Side-chain swaps in a nanobody against a helix-turn-helix domain protein

The surface covered by the nanobody was a patch of helices and short loops, with hydrophobic side chains and accessible backbone bordered by charged residues. It belongs to a helix-turn-helix domain protein from an unclassified Candidatus Hydrogenedentes organism. All structures and binding outcomes here were computed, not measured.

Target sequence: MEKLIDVREVAKVLGVSTRKVWAMRDAGYMPMPVKLGGSVRWLESALSEWLRNGAPDCRKMKGGQYGR

Starting nanobody: QVQLQESGGGLVMTGGSLRLSCAVSGRTSSILAMAWFRQAPGKEREFVSGMMVGSGFTYSADSVKDRFTISRDKTKNTVYLQMNSLKPEDTAVYYCAAKERDDDFFGIRLNNINYWGQGTQVTVSS

The predicted pose of the binder on its target:
């Protein structure tokens, strides 16, 4: 089951404020979230993949692929 | 500062298991993430597994994600790497690494590690 996490959980994972998470999302630096009506969530697996690839700038990634 | 001391390396047969330990001491409040890297002869040091220490969130390289697990015992200030189903290609010196908090960067990469341990040898025999 794919786990969806909200901005507060993302902020806890990264050790930053929710404001910083929104700033990174708005700048395109992190994995794209999904929208559920009025809610914004992230796939936990996408966050994991991003982190294991060294948290690359997602604007520079083609096709959203995270290599090893 | 922060000091990292690895232990638990050694010789193990293919298919075997080994647990590495990394004792963390010093001023640890600034540490954002802990990780294990490894370096095989003639190769560059590569990421193995990492953990965001505040949340406990973990992530591992694809080559080991089903076999290796990073964990932490907060009461002992110790980070572990549990290695299962070991293969000869896992033979390497394994390094404990720590990354300090950085407002602009969260990734664990070879070039942004603040502290390294001395390494512990793991040898997997066929």
């Amino acid at each position: 089951m794919e786990k969806l996490i909200d901005v507060r959980e993302v902020a806890k994972v990264l050790g930053v404020s929710t404001r910083k998470v929104w700033a990174m999302r708005d700048a395109g630096y992190m994995p794209m979230p999904v929208k559920l009506g009025g809610s914004v969530r992230w796939l936990e697996s996408a966050l994991s993949e991003w982190l294991r690839n060294g948290a690359p700038d997602c604007r520079k990634m083609k096709g959203g692929q995270y290599g090893r | 500062q922060v000091q990292l001391q690895e232990s638990g390396g050694g010789l193990v047969m293919t298919g075997g298991s080994l647990r590495l330990s990394c004792a963390v001491s010093g001023r640890t409040s600034s540490i954002l993430a802990m990780a294990w890297f490894r370096q095989a002869p003639g190769k560059e040091r590569e990421f193995v597994s990492g953990m965001m220490v505040g949340s406990g969130f973990t992530y591992s390289a694809d080559s080991v994600k089903d076999r290796f697990t990073i964990s932490r015992d907060k009461t002992k200030n110790t980070v572990y790497l549990q290695m299962n189903s070991l293969k000869p290609e896992d033979t390497a010196v394994y390094y404990c690494a720590a990354k300090e908090r950085d407002d602009d960067f969260f990734g664990i990469r070879l070039n942004n590690i603040n502290y390294w341990g001395q390494g512990t040898q793991v040898t997997v025999s066929s």

Numbering runs sequentially along each chain, not by an antibody scheme. At the start, binder CDR2 lay against target K12, V13, L14, E44, S48, L51 and R52, and framework D62 formed a salt bridge with target R52. CDR3 reached target G15, V16, M24, G54 and A55. Every swap was in the binder, and each variant was built on and compared with the template, the best design up to that point.

R101->I, in CDR3, was expected to weaken the complex. Arginine had donated a hydrogen bond to the backbone of target G15, and with isoleucine no reliable pose emerged. A branched hydrocarbon may be a poor neighbour for that polar backbone. R101 stayed.

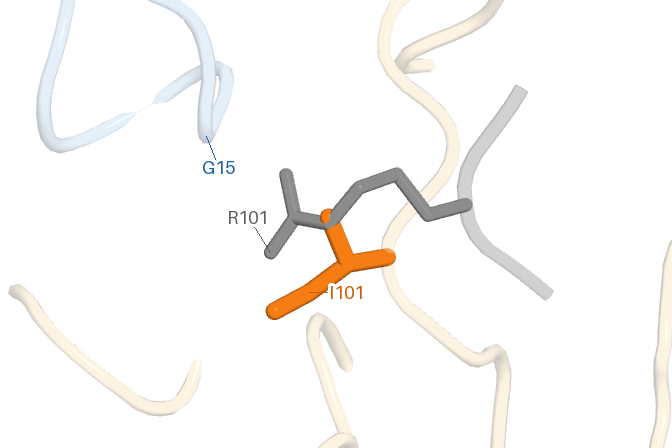
R101->I beside target G15, with the old side chain gray, the new one orange and target residues blue. Each close-up shows one of several predicted models, with close polar atoms joined by dashes; a bond that most other predictions lack is treated as absent in the text.

The CDR3 variant R109->Y was predicted to bind far more tightly than the template. Arginine had hydrogen-bonded to the backbone of target G54 and A55 and rested on G54. The pose shifted, and tyrosine lay against target Y29 while bonding to it through its own backbone. Binder S55 also gained a hydrogen bond to the backbone of target V13, and binder F106 met target A23 and A27. The gain probably reflected this reseating as a whole. The variant became the template.

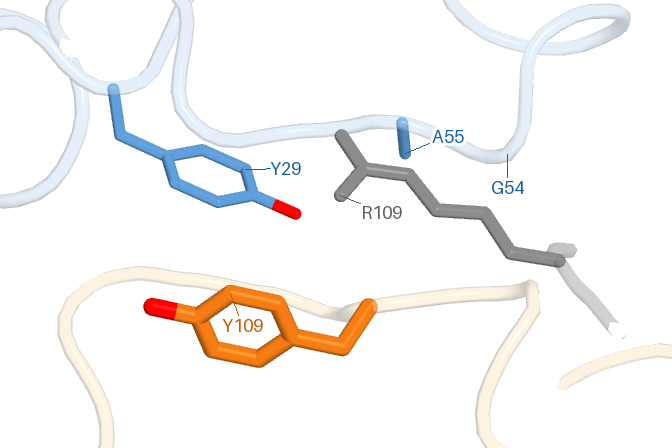
R109->Y with target Y29, G54 and A55, the old binder laid onto the new pose.

With F57->W in CDR2 and L110->V in CDR3, modelled binding was far weaker. F57 had covered target V13, E44 and L51. L110 had sat against target L51, G54 and A55, with a backbone-to-backbone hydrogen bond to G54. The variant could not be placed with confidence. Tryptophan may have been too bulky or valine too short, but the two effects could not be separated. Neither swap was kept.

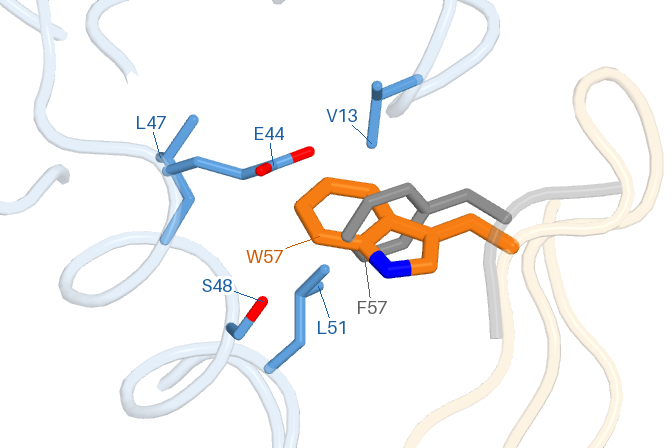
F57->W with target V13, E44, L47, S48 and L51.

N111->F, in CDR3, was expected to strengthen the complex. Asparagine had hydrogen-bonded to the backbone of target N53 and touched G54. Phenylalanine gave up the bond and lay across both residues. Glycine leaves the backbone exposed, which plausibly suits a flat ring. The gain came even though binder K65 moved near the like-charged target R52. F111 was carried forward.

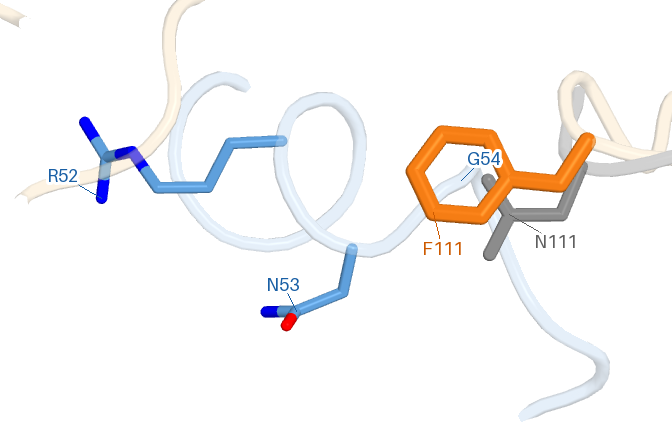
N111->F with target R52, N53 and G54.

The CDR2 variant Y59->A was predicted to bind far less tightly than the template. Tyrosine had rested on target L51 and R52, and alanine left no dependable pose. A methyl group presumably could not cover the leucine and the arginine's hydrocarbon stem as the ring had. Y59 stayed.

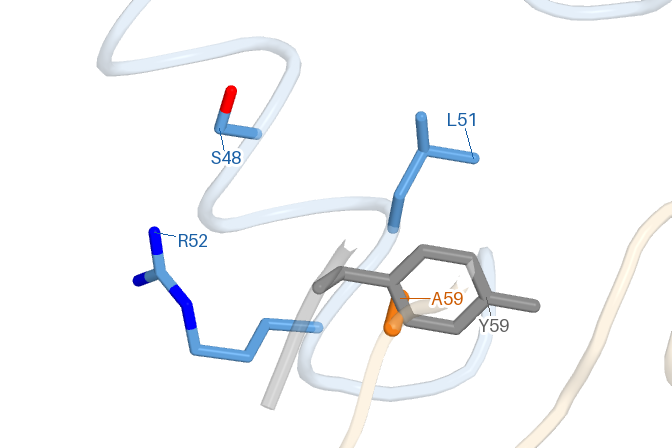
Y59->A with target S48, L51 and R52.

With F106->Y and Y109->K together in CDR3, computed binding was stronger. F106 had touched target A23 and A27, whereas tyrosine touched only A23. Y109, which in this template lay against target G54 and P56, gave way to a lysine that kept only the backbone hydrogen bond to target Y29. Binder I108 also lost contact with target W50. These losses did not explain the improvement, and neither swap could be credited alone. Both entered the template.

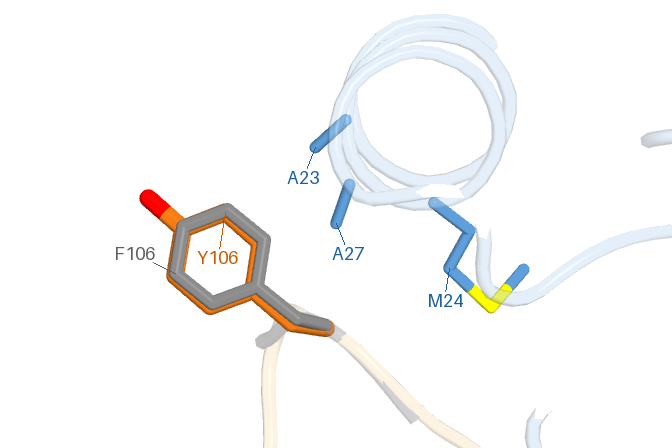
F106->Y with target A23, M24 and A27.

G107->S, in CDR3, was expected to leave the complex about as stable as before. Serine preserved glycine's backbone hydrogen bond to target K20 and added contact with target Y29. There seemed to be room for a small side chain but little to gain from it. The template kept G107.

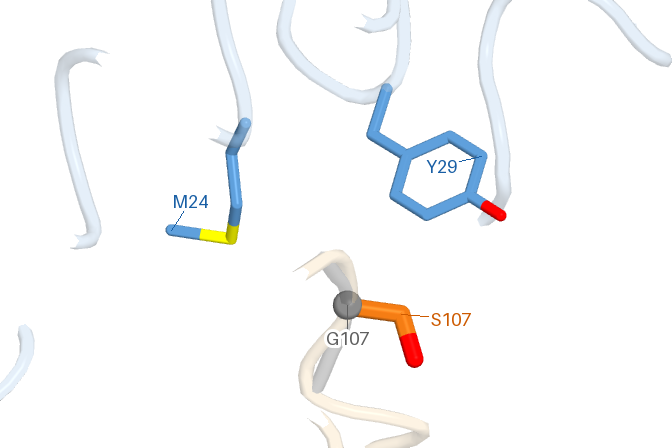
G107->S with target M24 and Y29.

The F111->L variant was predicted to bind far less tightly than the template. The ring had spanned target N53 and G54, while leucine reached only G54. Hydrophobicity alone was apparently not enough, and a broad, flat face may have mattered more. F111 was retained.

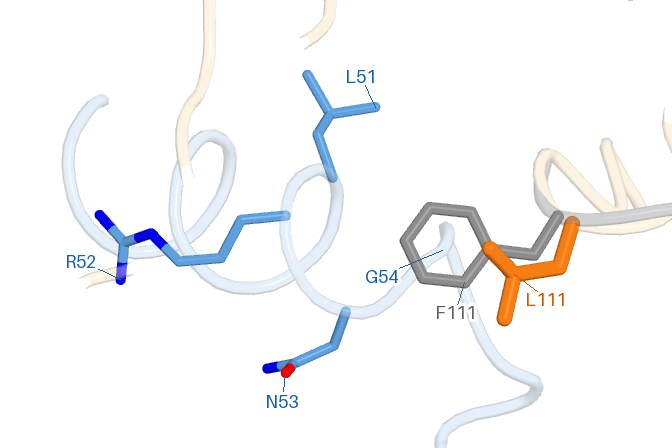
F111->L with target L51, R52, N53 and G54.

With F111->A in place, modelled binding was far weaker. The ring that had covered target N53 and G54 was gone, and no trustworthy pose remained. This fitted the idea that the position needed to cover both residues. The swap was dropped.

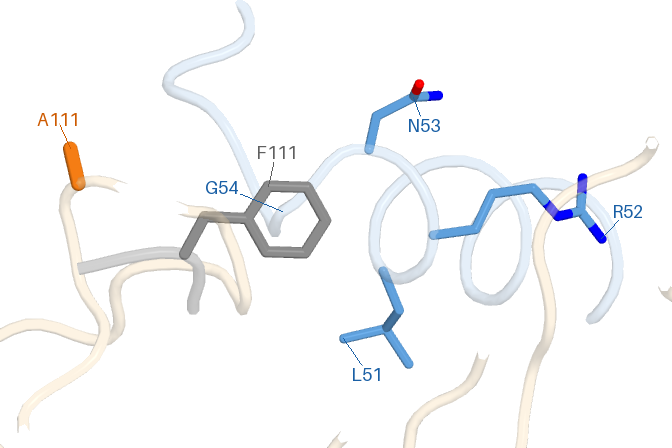
F111->A with target L51, R52, N53 and G54, the variant laid onto the template's pose.

F105->Y, in CDR3, was expected to weaken the complex. Phenylalanine had lain against target R19, K20 and A23, but tyrosine held only A23. Binder Y106 picked up target A27, while binder I108 lost its backbone hydrogen bond to target Y29. The added hydroxyl may have displaced the ring from the hydrocarbon stems of the two basic residues and disturbed the loop. F105 stayed.

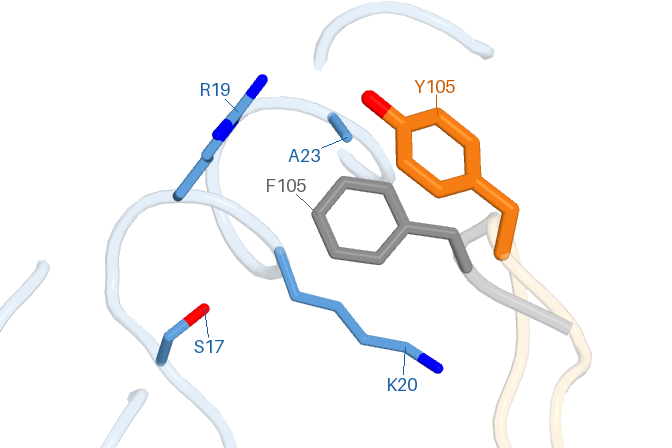
F105->Y with target S17, R19, K20 and A23.

The L110->G variant was predicted to bind far less tightly than the template. Leucine's contacts with target L51, G54 and A55 and its backbone bond to G54 gave way to an uncertain pose. Glycine can still make backbone bonds, so the likely cost was lost hydrophobic packing, perhaps with a floppier loop. L110 was retained.

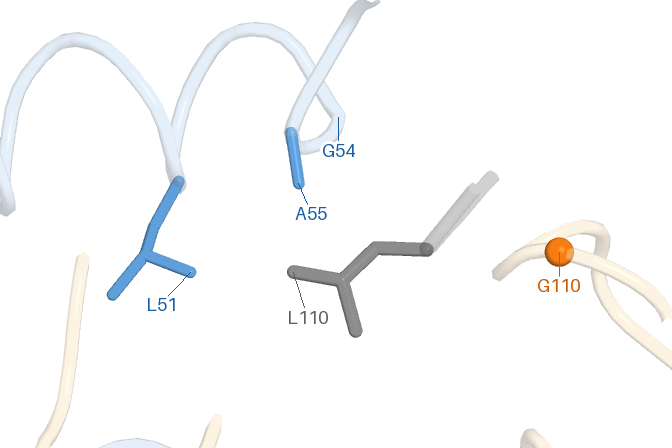
L110->G with target L51, G54 and A55, the variant laid onto the template's pose.

With R101->A and F111->E together, computed binding was far weaker. The swaps removed both the side chain bonded to target G15 and the ring over target N53 and G54, and no credible pose was found. Losing the ring could have sufficed, judging by the single swaps at 111, but this pair did not isolate it. Neither was adopted.

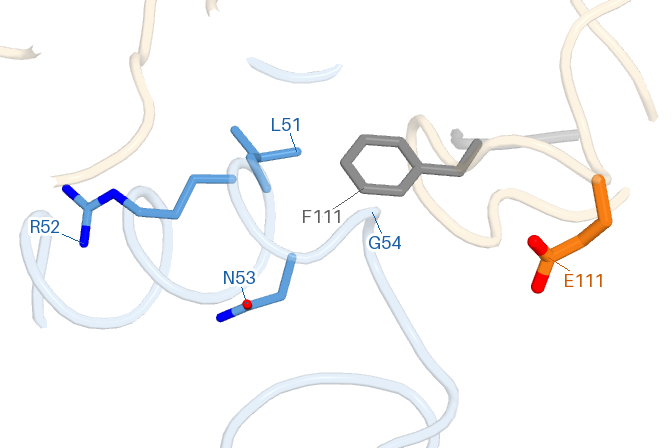
F111->E with target L51, R52, N53 and G54, the variant laid onto the template's pose.

R101->H was expected to leave the strength of the complex roughly unchanged. Histidine only grazed target G15, where arginine had made a hydrogen bond, so that bond appeared dispensable in this template. Isoleucine's poorer showing might reflect its branching or lack of polarity, though it was tried on an earlier template. R101 stayed.

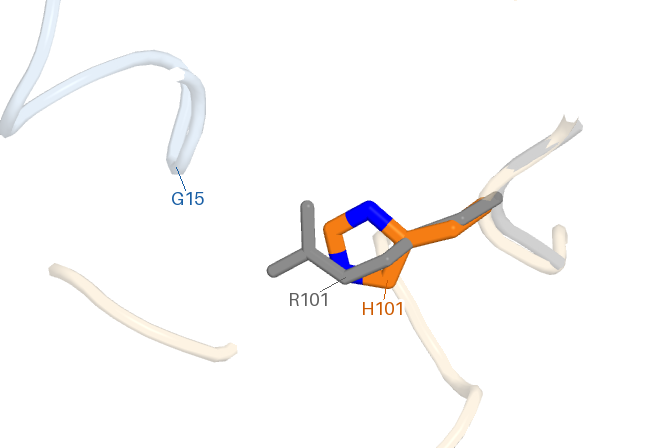
R101->H beside target G15.

The Y59->T variant was predicted to bind far less tightly than the template. In place of tyrosine's packing against target L51 and R52, there was no well-defined pose. Threonine offered a hydroxyl but probably lacked the ring's reach and area. It was set aside.

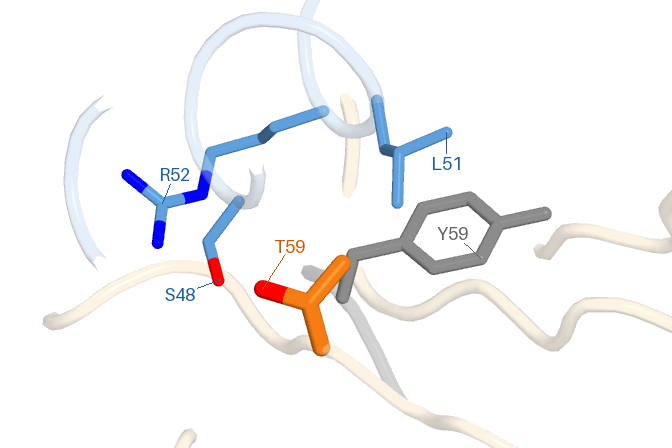
Y59->T with target S48, L51 and R52.

With Y59->A in place, now on the template carrying Y106 and K109, modelled binding was again far weaker. Removing the ring from target L51 and R52 once more left the pose unresolved, so the CDR3 changes did not seem to reduce reliance on it. Y59 was retained.

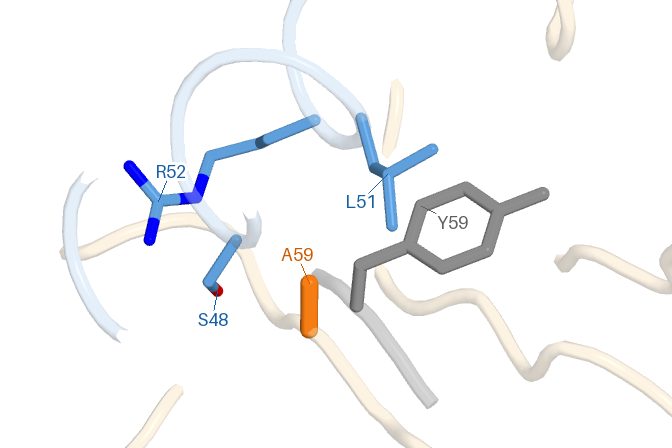
Y59->A on the updated template, with target S48, L51 and R52.

Y59->V combined with K109->L was expected to weaken the complex greatly. Valine still touched target L51 and R52 and added S48. Leucine lost lysine's backbone hydrogen bond to target Y29 and only brushed target G54, A55, P56 and D57. The missing ring, the missing bond or both could have been responsible. The template was unchanged.

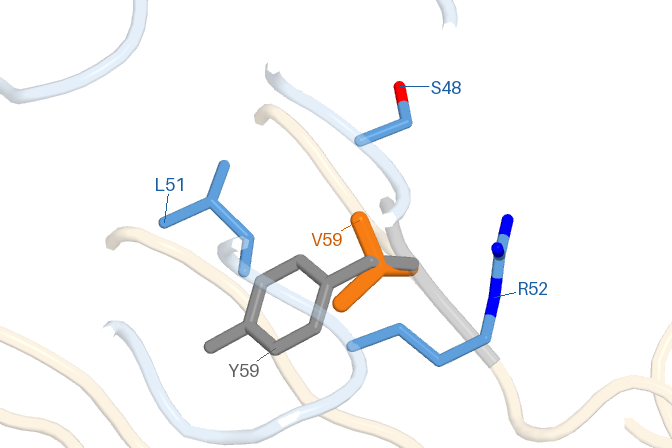
Y59->V with target S48, L51 and R52.

The F111->R variant was predicted to bind far less tightly than the template. With arginine replacing the ring over target N53 and G54, no convincing pose was obtained. Size alone evidently did not substitute, and a flexible, charged side chain may have fitted poorly there. F111 stayed.

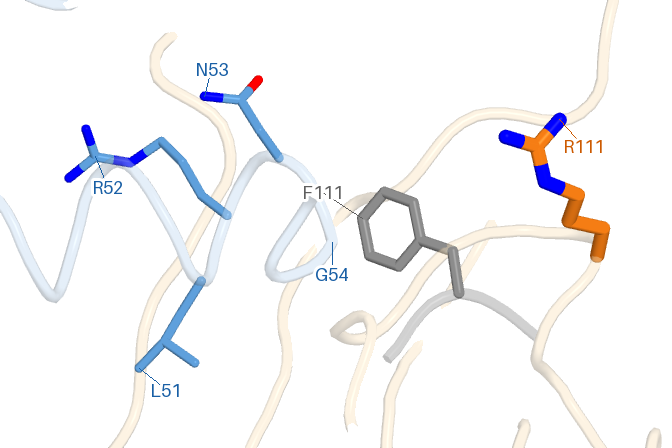
F111->R with target L51, R52, N53 and G54.

The best design overall carried F106->Y, R109->K (by way of tyrosine) and N111->F. It had a confidently modelled interface and was predicted to bind far more tightly than the starting nanobody.

Final sequence: QVQLQESGGGLVMTGGSLRLSCAVSGRTSSILAMAWFRQAPGKEREFVSGMMVGSGFTYSADSVKDRFTISRDKTKNTVYLQMNSLKPEDTAVYYCAAKERDDDFYGIKLFNINYWGQGTQVTVSS

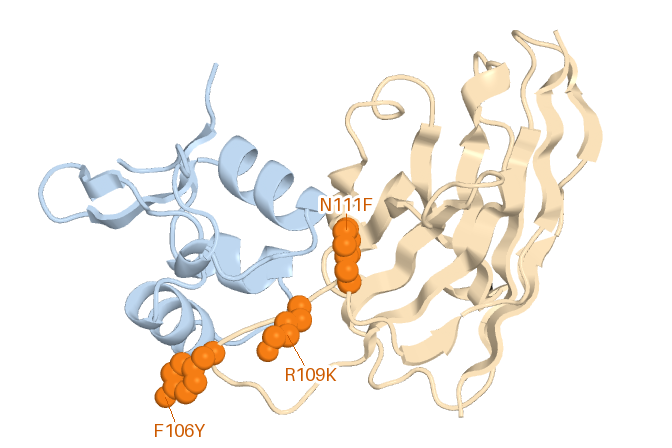
The whole final complex, with the target pale blue, the binder pale orange and side chains that differ from the start as orange spheres.

The predictions favored broad packing on the target's stretch from L51 to A55. That meant tyrosine at binder 59 over target L51 and R52, leucine at binder 110 against target L51, G54 and A55, and phenylalanine at binder 111 across target N53 and G54. Binder F57 on target V13 and L51 and the salt bridge from binder D62 to target R52 accompanied these, though neither was tested alone.

On the other side of the patch, the predictions favored phenylalanine at binder 105 against target R19, K20 and A23. The preferred pose also had backbone hydrogen bonds from binder 104 and 107 to target K20, and from binder 108 and 109 to target Y29. Tyrosine and lysine at 109 both supported that position's bond. Binder 107 accepted glycine or serine, and 101 accepted arginine or histidine. The changes to avoid, on these predictions, were small side chains at 59 or 110, aliphatic or charged replacements for the ring at 111, a hydroxyl on the ring at 105 and isoleucine at 101.